The target was a cyanobacterial protein annotated as isopropylmalate/homocitrate/citramalate synthase, possibly a single domain of it: MAQEQEPELQNFLYHKSSYRGKFTPQRLVFNANLQEFATRVTYVCNLQTLGKISAEDAYEQISQLWEQLKRSYLELGIASDTEH

The starting design was a 75-residue minibinder: SMLADVRKYKRDRKEIHRLLMRLLKDLFEAAKKREGIIAKQKEDVMKRVDGNYKANMKYLNELEKEAAEIERRNN

Backbone model:
């Protein structure tokens, strides 16, 4: 567990925020990831609307962005589950 | 034709929107353990995605009017 988490980076991030380390970083990261997803899918949708990419290309790009978001969220959820 | 192409773009954009709304719904159902904060974040993101959809459709509606006028003049 500790060795998989890069102990030095974990200690730096969570030691400085020990009272709210997992809670505060998780909220900020989740919101940032959601906003980034919205920004990037908006750009893809604009490209499709302007005819710059096909709908098939847009679906593929959205699927890739979704997998990135889903993976980052599951990592945050695993950290919360580890607390219990 | 231009008109047919614009109508295809509108159909495709509507399908892309349905996909985005389904993905966001699935994400937030999985995140129920954080309901308070996640509910607000869901509302914010859905408003952004829906706003982008409305802007795209407004553009396509205006383009459709232009394409229809061009087709009318040529016929």
């Amino acid at each position: 567990m500790a060795q998989e988490q890069e102990p030095e980076l974990q200690n730096f991030l969570y030691h400085k925020s020990s009272y709210r380390g997992k809670f505060t970083p998780q909220r900020l990261v989740f919101n940032a990831n959601l906003q980034e997803f919205a920004t990037r899918v908006t750009y893809v949708c604009n490209l499709q609307t302007l005819g710059k990419i096909s709908a098939e290309d847009a679906y593929e790009q959205i699927s890739q962005l979704w997998e990135q978001l889903k993976r980052s969220y599951l990592e945050l959820g695993i950290a919360s589950d580890t607390e219990h | 034709s231009m008109l047919a192409d614009v109508r295809k773009y509108k159909r495709d954009r509507k399908e892309i929107h349905r996909l985005l709304m389904r993905l966001l719904k699935d994400l937030f159902e999985a995140a129920k353990k954080r309901e308070g904060i996640i509910a607000k974040q869901k509302e914010d993101v859905m408003k952004r995605v829906d706003g982008n959809y409305k802007a795209n459709m407004k553009y396509l509606n205006e383009l459709e009017k232009e394409a229809a006028e061009i087709e009318r003049r040529n016929n």

The site was a largely helical surface, where the target's Phe30, Leu34, Val41, Tyr59, Ile62, Trp66 and Tyr73 offered hydrophobic packing and its Gln35, Thr39, Asn46 and Thr49 offered hydrogen bonds. The binder lay against it with two helices. All structures and binding changes described here were predicted computationally, and none was observed in an experiment. Each trial mutated the binder and was compared with the parent sequence, the best design up to that point.

Trial 1, Ile37→Asp + Val45→Asp, was far inferior by the score. In the second helix, Ile37 had rested against the target's Phe23 and Arg27, and Val45 against its Leu34. The variant could not be placed with confidence, plausibly because carboxylates are costly to bury against nonpolar surface.

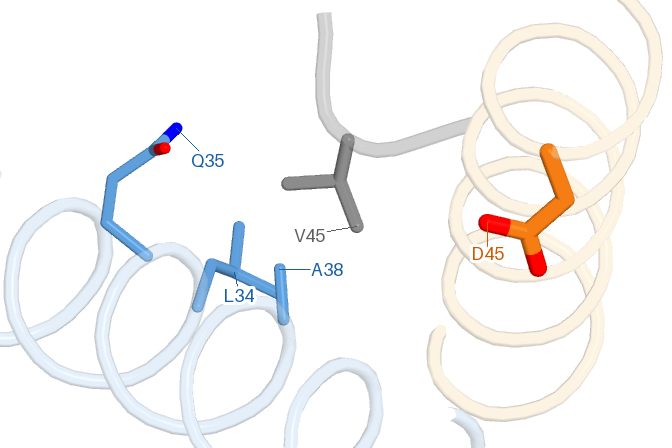
Val45→Asp laid onto the parent's pose near target Leu34, Gln35 and Ala38, with the old side chain gray, the new one orange and target residues blue. Throughout, dashed lines are the polar contacts of just the one model drawn; the description keeps to bonds found in a majority of the models.

In trial 2, Tyr59→Ile proved much inferior. The binder's tyrosine, late in the second helix, had covered the target's Thr49 and Leu50, and no reliable pose emerged without it. A β-branched side chain may have been a poor substitute for a flat ring there.

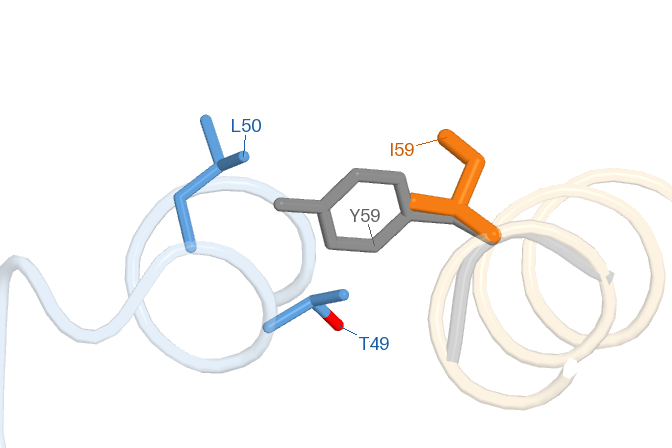
Tyr59→Ile overlaid on the parent's pose beside target Thr49 and Leu50.

Trial 3 paired Asp12→Leu + Lys33→Glu and was inferior by a wide margin. In the first helix, Asp12 had touched the target's Ala55, while Lys33 had formed a salt bridge with its Asp81. Charge reversal could have turned that attraction into repulsion, but the pose was uncertain and the two effects could not be separated.

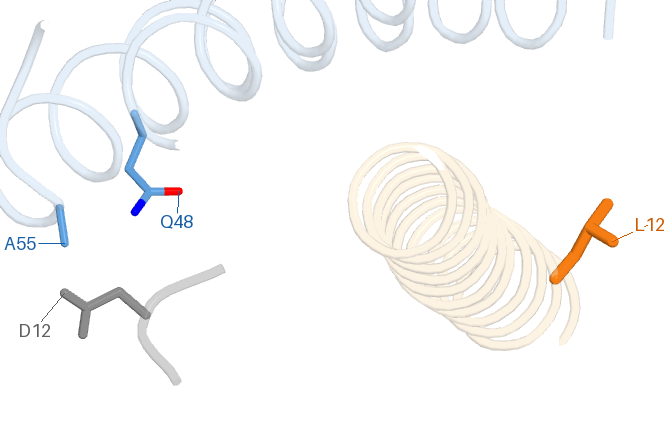
Asp12→Leu superimposed on the parent's pose near target Gln48 and Ala55.

By the score, Asn56→Thr + Leu60→His in trial 4 was greatly inferior. From the second helix, Asn56 had hydrogen-bonded to the target's Asn46 and Thr49, and Leu60 had leaned on the same threonine. No dependable complex was predicted. Threonine, with its shorter reach, may have been unable to serve both partners.

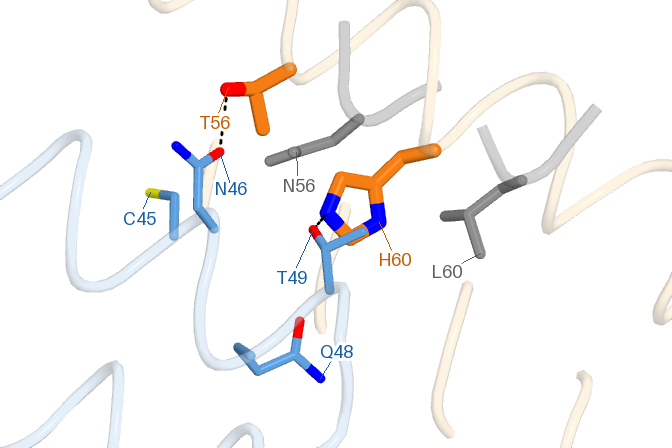
Asn56→Thr + Leu60→His with target Cys45, Asn46, Gln48 and Thr49.

Trial 5 introduced Leu19→Gly + Asp44→Pro, a far inferior combination. Leu19 had met the target's Tyr59, whereas Asp44 had only grazed its Gln35. Glycine and proline both tend to destabilize helices, and each binder helix received one, so the lack of a settled pose might reflect a damaged fold as well as lost packing.

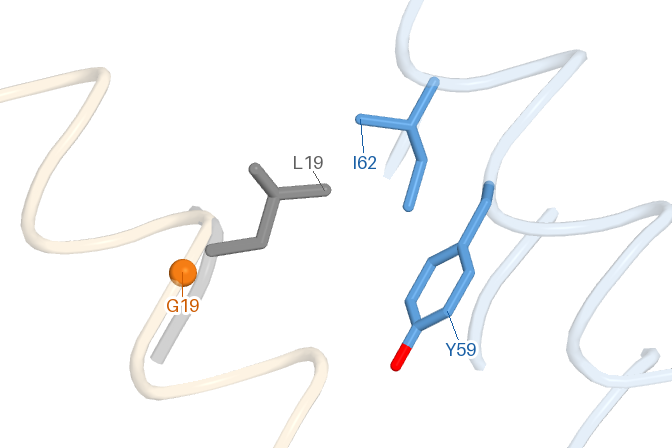
Leu19→Gly placed on the parent's pose next to target Tyr59 and Ile62.

The variant of trial 6, Leu20→Ser + Ile38→Val, was markedly inferior. Leu20 had sat against the target's Val41 and Ile62, and Ile38 against its Phe30. The binder's position became uncertain, probably because both mutations removed nonpolar bulk and serine brought a hydroxyl into hydrophobic surroundings.

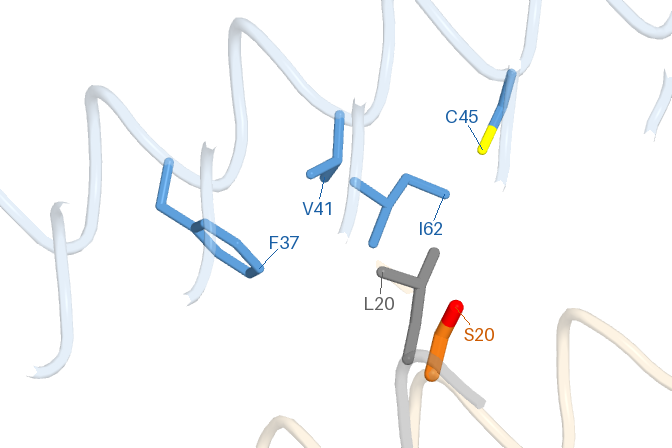
Leu20→Ser laid onto the parent's pose among target Phe37, Val41, Cys45 and Ile62.

Trial 7, Tyr9→Arg + Arg34→Ser, was far superior by the score and became the parent sequence. Early in the first helix, Arg9 kept the tyrosine's contact with the target's Gly51, hydrogen-bonded to the backbone of target Thr49 and Leu50, and bonded through its own backbone to target Gln48. Arginine suits the exposed carbonyls at the end of a helix, which may explain the gain. Ser34 gave up a hydrogen bond to the backbone of target Leu76 and found no steady partner, although its share in the result was not isolated.

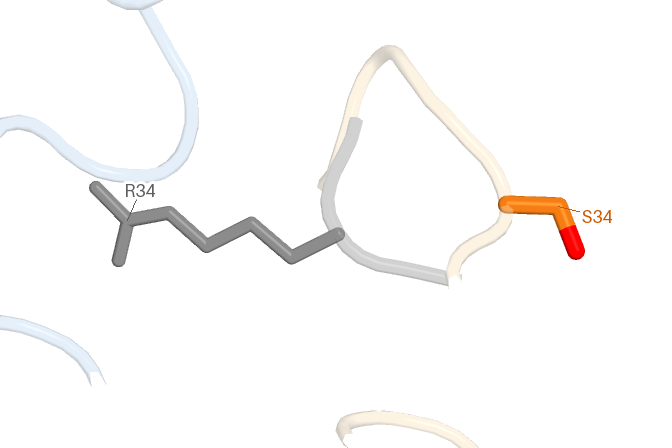
Arg34→Ser with the old binder laid onto the new pose and no target residue near enough to draw.

In trial 8, Leu19→Ile was about level with the parent sequence and was not kept. Both side chains lay against the target's Tyr59, suggesting that this ring accepted either hydrophobic shape.

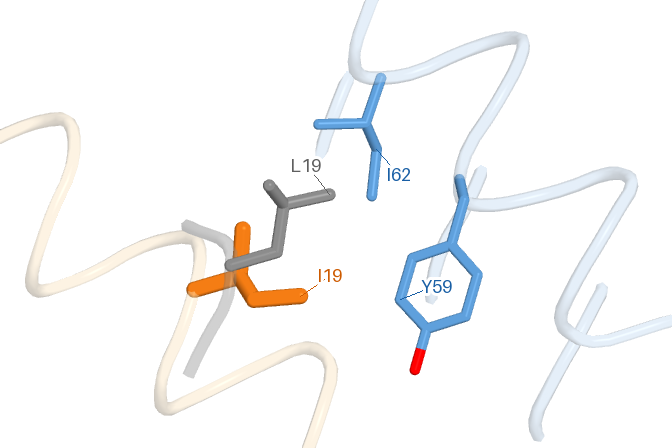
Leu19→Ile beside target Tyr59 and Ile62.

Trial 9 combined Leu20→Tyr + Leu24→Arg and was much inferior. These first-helix leucines had faced the target's Val41 and Ile62, and its Phe37, respectively. The variant had no trustworthy pose. Tyrosine may have been too large for the space, and arginine too polar for the patch.

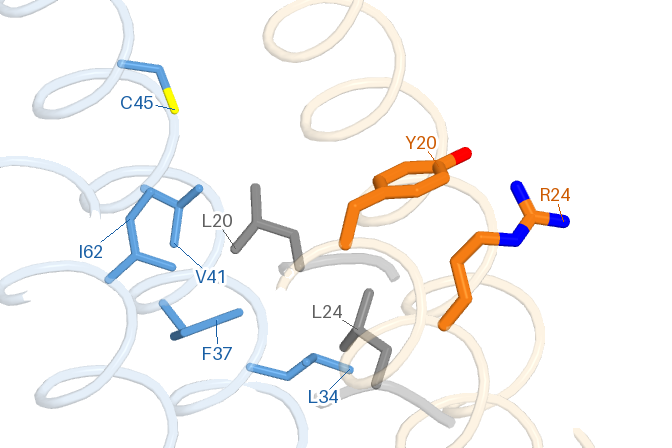
Leu20→Tyr + Leu24→Arg among target Leu34, Phe37, Val41, Cys45 and Ile62.

Leu23→Val + Ala31→Phe, in trial 10, left the score essentially unchanged and was set aside. Val23 still reached the target's Trp66, and Phe31 engaged its Phe30 and Tyr73, where alanine had only brushed the tyrosine. The binder's Leu27 lost contact with that tyrosine, however, so the new ring may merely have exchanged one contact for another.

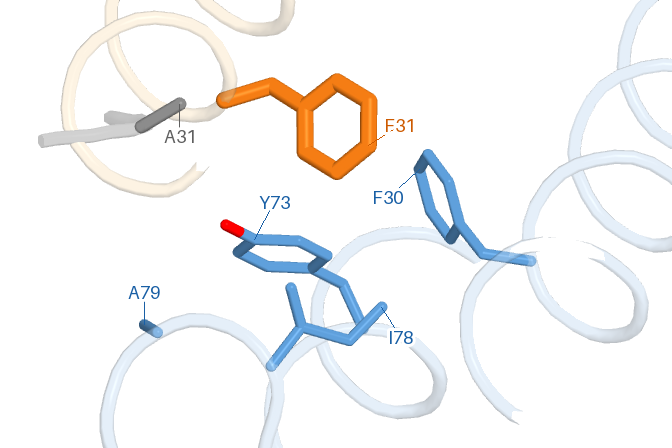
Ala31→Phe with target Phe30, Tyr73, Ile78 and Ala79.

Trial 11, Glu35→Asp, proved greatly superior and was carried forward. This residue lay in the loop between the binder's helices and formed a salt bridge with the target's Arg27 both before and after. A shorter side chain might hold that pair with less flexibility, but the contacts did not explain so large a gain.

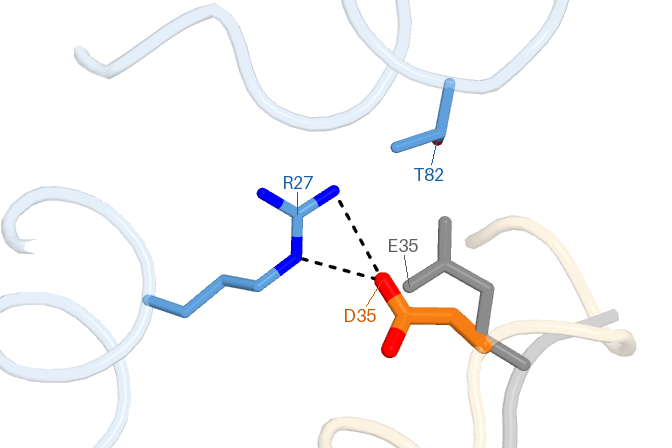
Glu35→Asp near target Arg27 and Thr82.

In trial 12, Lys42→Ile + Arg48→Tyr was superior by the score, and both mutations entered the parent sequence. In the second helix, Lys42 had scarcely reached the target's Leu34, whereas Ile42 settled against its Phe30. Tyr48 gave up the arginine's hydrogen bonds to target Gln35 and Thr39 and lay across target Ala38 and Thr42. Elsewhere, the backbone of binder Ala31 bonded to target Tyr73, binder Ile38 reached target Leu76, and binder Leu27 left target Phe30. Better hydrophobic coverage was a plausible cause, though neither mutation was tested alone.

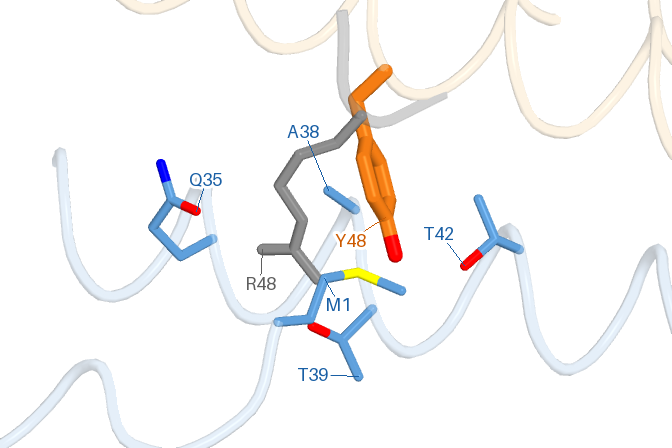
Arg48→Tyr with target Gln35, Ala38, Thr39 and Thr42.

Trial 13, Leu27→Ile + Asn56→His, was roughly equivalent to the parent sequence, which was retained. Ile27 stayed against the target's Trp66 and Tyr73 and bonded to the latter through its backbone. His56 kept the hydrogen bond to target Thr49, lost the one to target Asn46, and lay against both residues and the neighbouring Cys45. Binder Arg9 gained packing with target Leu50, while binder Ala31 lost it with target Tyr73. These exchanges apparently balanced.

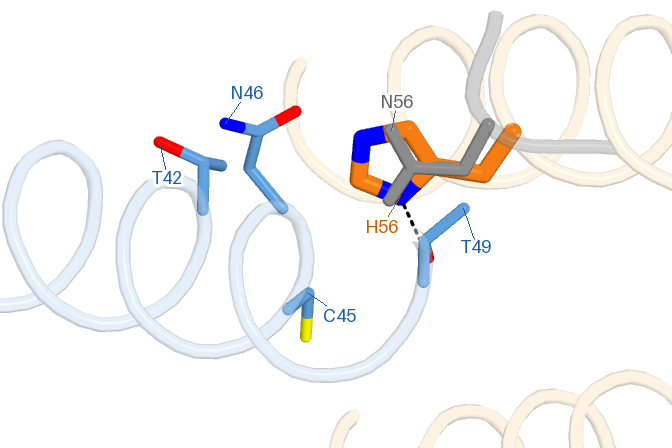
Asn56→His beside target Thr42, Cys45, Asn46 and Thr49.

The score hardly moved with Ser34→Thr + Tyr48→Arg in trial 14, and neither was adopted. Ser34 had by now come to rest on the target's Ile78, while Thr34 only skimmed its Tyr73. Arg48 recovered hydrogen bonds to target Gln35 and Thr39, and binder Leu27 and Ala30 gained contacts with target Leu69 and Tyr73, respectively. Polar bonding and aromatic packing seemed comparably useful at binder position 48.

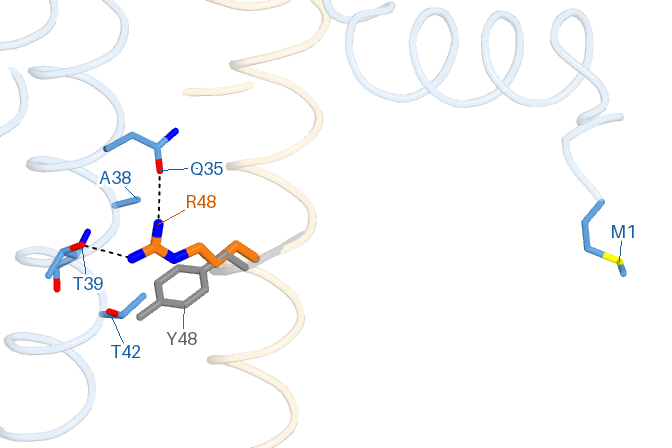
Tyr48→Arg with target Gln35, Ala38, Thr39 and Thr42.

Trial 15 introduced Tyr48→Gln + Leu60→Tyr, which was about equal by the score and was not retained. Gln48 made only marginal contact with the target's Ala38. Tyr60 remained against target Thr49 and added a hydrogen bond to its backbone, while binder Arg9 lost its bond to the backbone of target Leu50. Either the ring at binder position 48 mattered little or Tyr60 compensated for it.

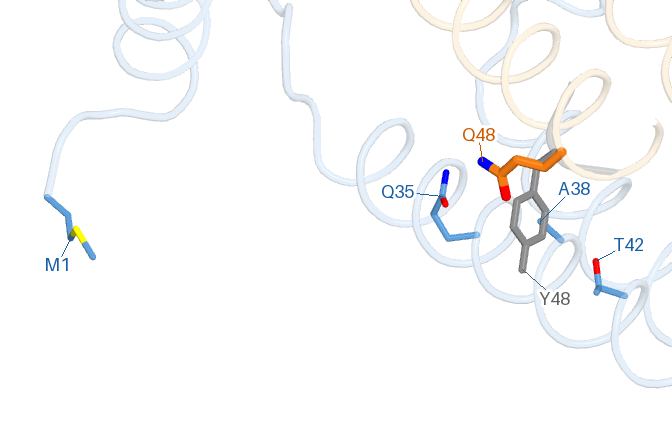
Tyr48→Gln near target Gln35, Ala38 and Thr42.

In trial 16, Glu15→Gln + Gln41→Met was neither clearly superior nor inferior, and the parent sequence stood. Binder residue 15 remained at the fringe of the target's Tyr59. Met41 kept contact with target Asn31 and extended to target Phe23, and binder Leu24 reached target Trp66. The added packing brought no evident benefit.

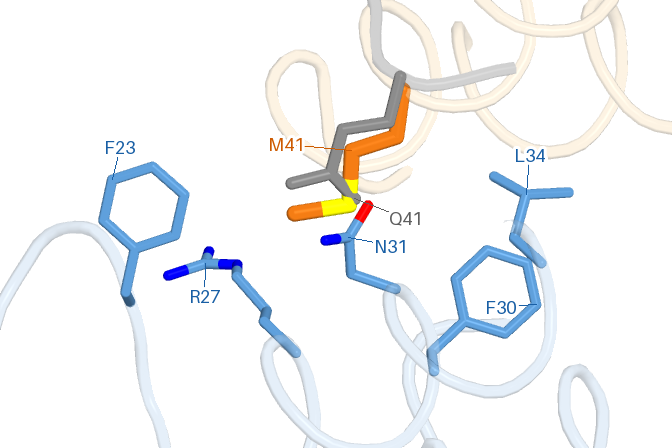
Gln41→Met among target Phe23, Arg27, Phe30, Asn31 and Leu34.

Trial 17, Arg13→Leu + Gln41→Arg, scored on a par with the parent sequence and was dropped. Arg13 had lain against the target's Cys45 and Gln41 against its Asn31, and both replacements made only glancing contacts, while binder Leu27 gained target Leu69. Neither original contact appeared essential.

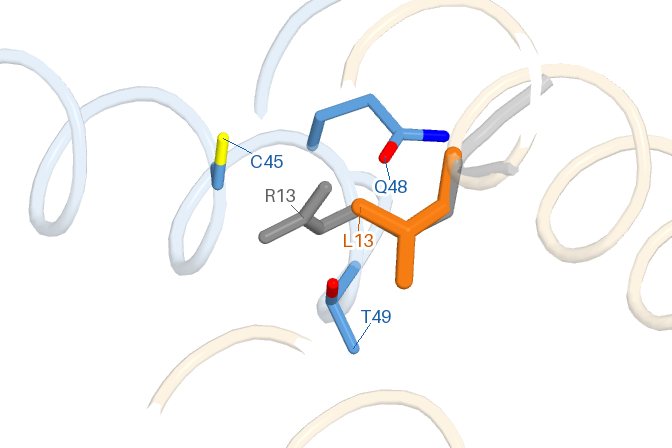
Arg13→Leu beside target Cys45, Gln48 and Thr49.

With Leu23→Lys + Tyr59→His, trial 18 gave a comparable score and left the parent sequence in place. Lys23 still lay on the target's Trp66, presumably through its methylene chain, and binder Leu24 joined it there. His59 only brushed target Thr49 and Leu50. The contrast with isoleucine in trial 2 could reflect a preference for a ring or simply a more tolerant parent.

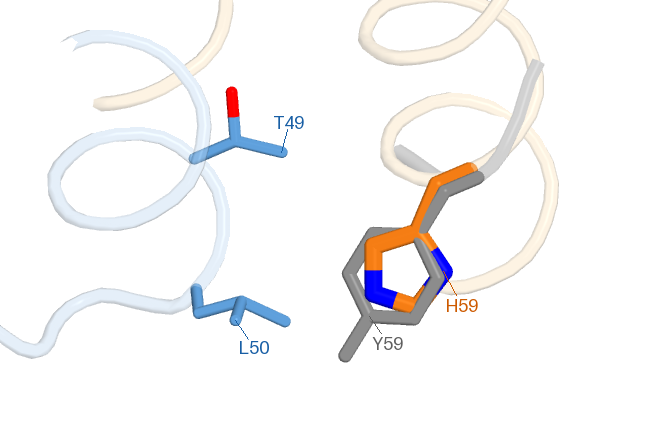
Tyr59→His next to target Thr49 and Leu50.

Trial 19, Ala30→Ser + Asp35→Glu, was about even by the score and was not carried forward. Ser30 turned a faint contact with the target's Tyr73 into packing and a hydrogen bond, and binder Leu27 regained target Phe30. Glu35 kept the salt bridge to target Arg27 and the contact with target Ile78. Given trial 11, serine may have offset a cost of glutamate, or the acid's length may have mattered less in this background.

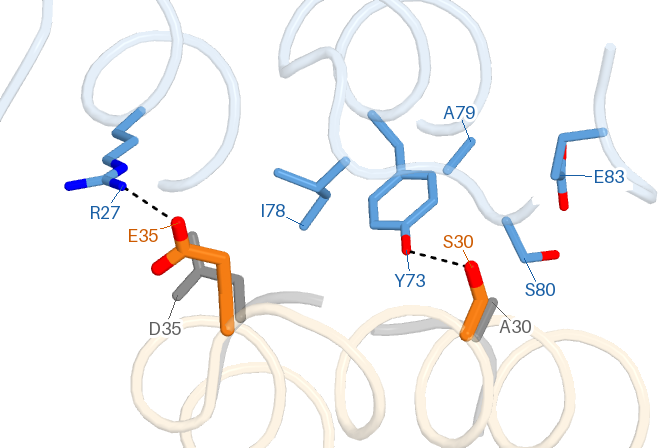
Ala30→Ser + Asp35→Glu with target residues including Arg27, Tyr73 and Ile78.

The best design overall was that of trial 12, far superior to the start by the score and with a confidently predicted interface. It carried Tyr9→Arg + Arg34→Ser + Glu35→Asp + Lys42→Ile + Arg48→Tyr: SMLADVRKRKRDRKEIHRLLMRLLKDLFEAAKKSDGIIAKQIEDVMKYVDGNYKANMKYLNELEKEAAEIERRNN

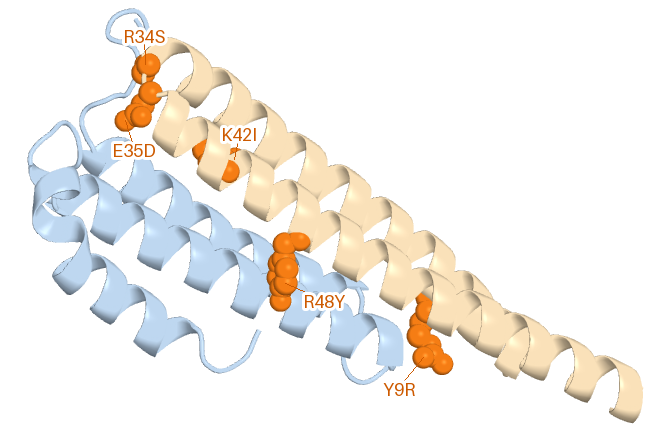
The whole final complex, with the target pale blue, the binder pale orange and side chains that differ from the start as orange spheres.

The predictions favored a hydrophobic core with polar anchors at either end. On the binder's first helix, aliphatic residues at positions 16, 19, 20, 24 and 27 covered the target's Tyr59, Val41, Ile62, Phe37, Trp66 and Tyr73. On the second, Ile38, Ile42 and Val45 covered the target's Phe30 and Leu34. The favored anchors were the binder's Arg9, bonded to the backbone of target Thr49 and Leu50, and an acid at binder position 35 facing target Arg27, with aspartate preferred in the only direct comparison. The binder's Asn52 and Asn56 supplied hydrogen bonds around target Asn46 and Thr49, although histidine was tolerated at 56. Binder positions 13, 23, 41 and 48 accepted quite different side chains.

The predictions disfavored isoleucine at binder position 59 and, on the evidence of paired mutations only, acids at 37 and 45, serine or tyrosine at 20, arginine at 24, and glycine or proline within the helices. The pairs Asp12→Leu + Lys33→Glu and Asn56→Thr + Leu60→His were likewise unfavorable. Extra contacts alone often left predicted binding unchanged, so the predictions favored preserving the nonpolar core and its anchors over simply enlarging the interface.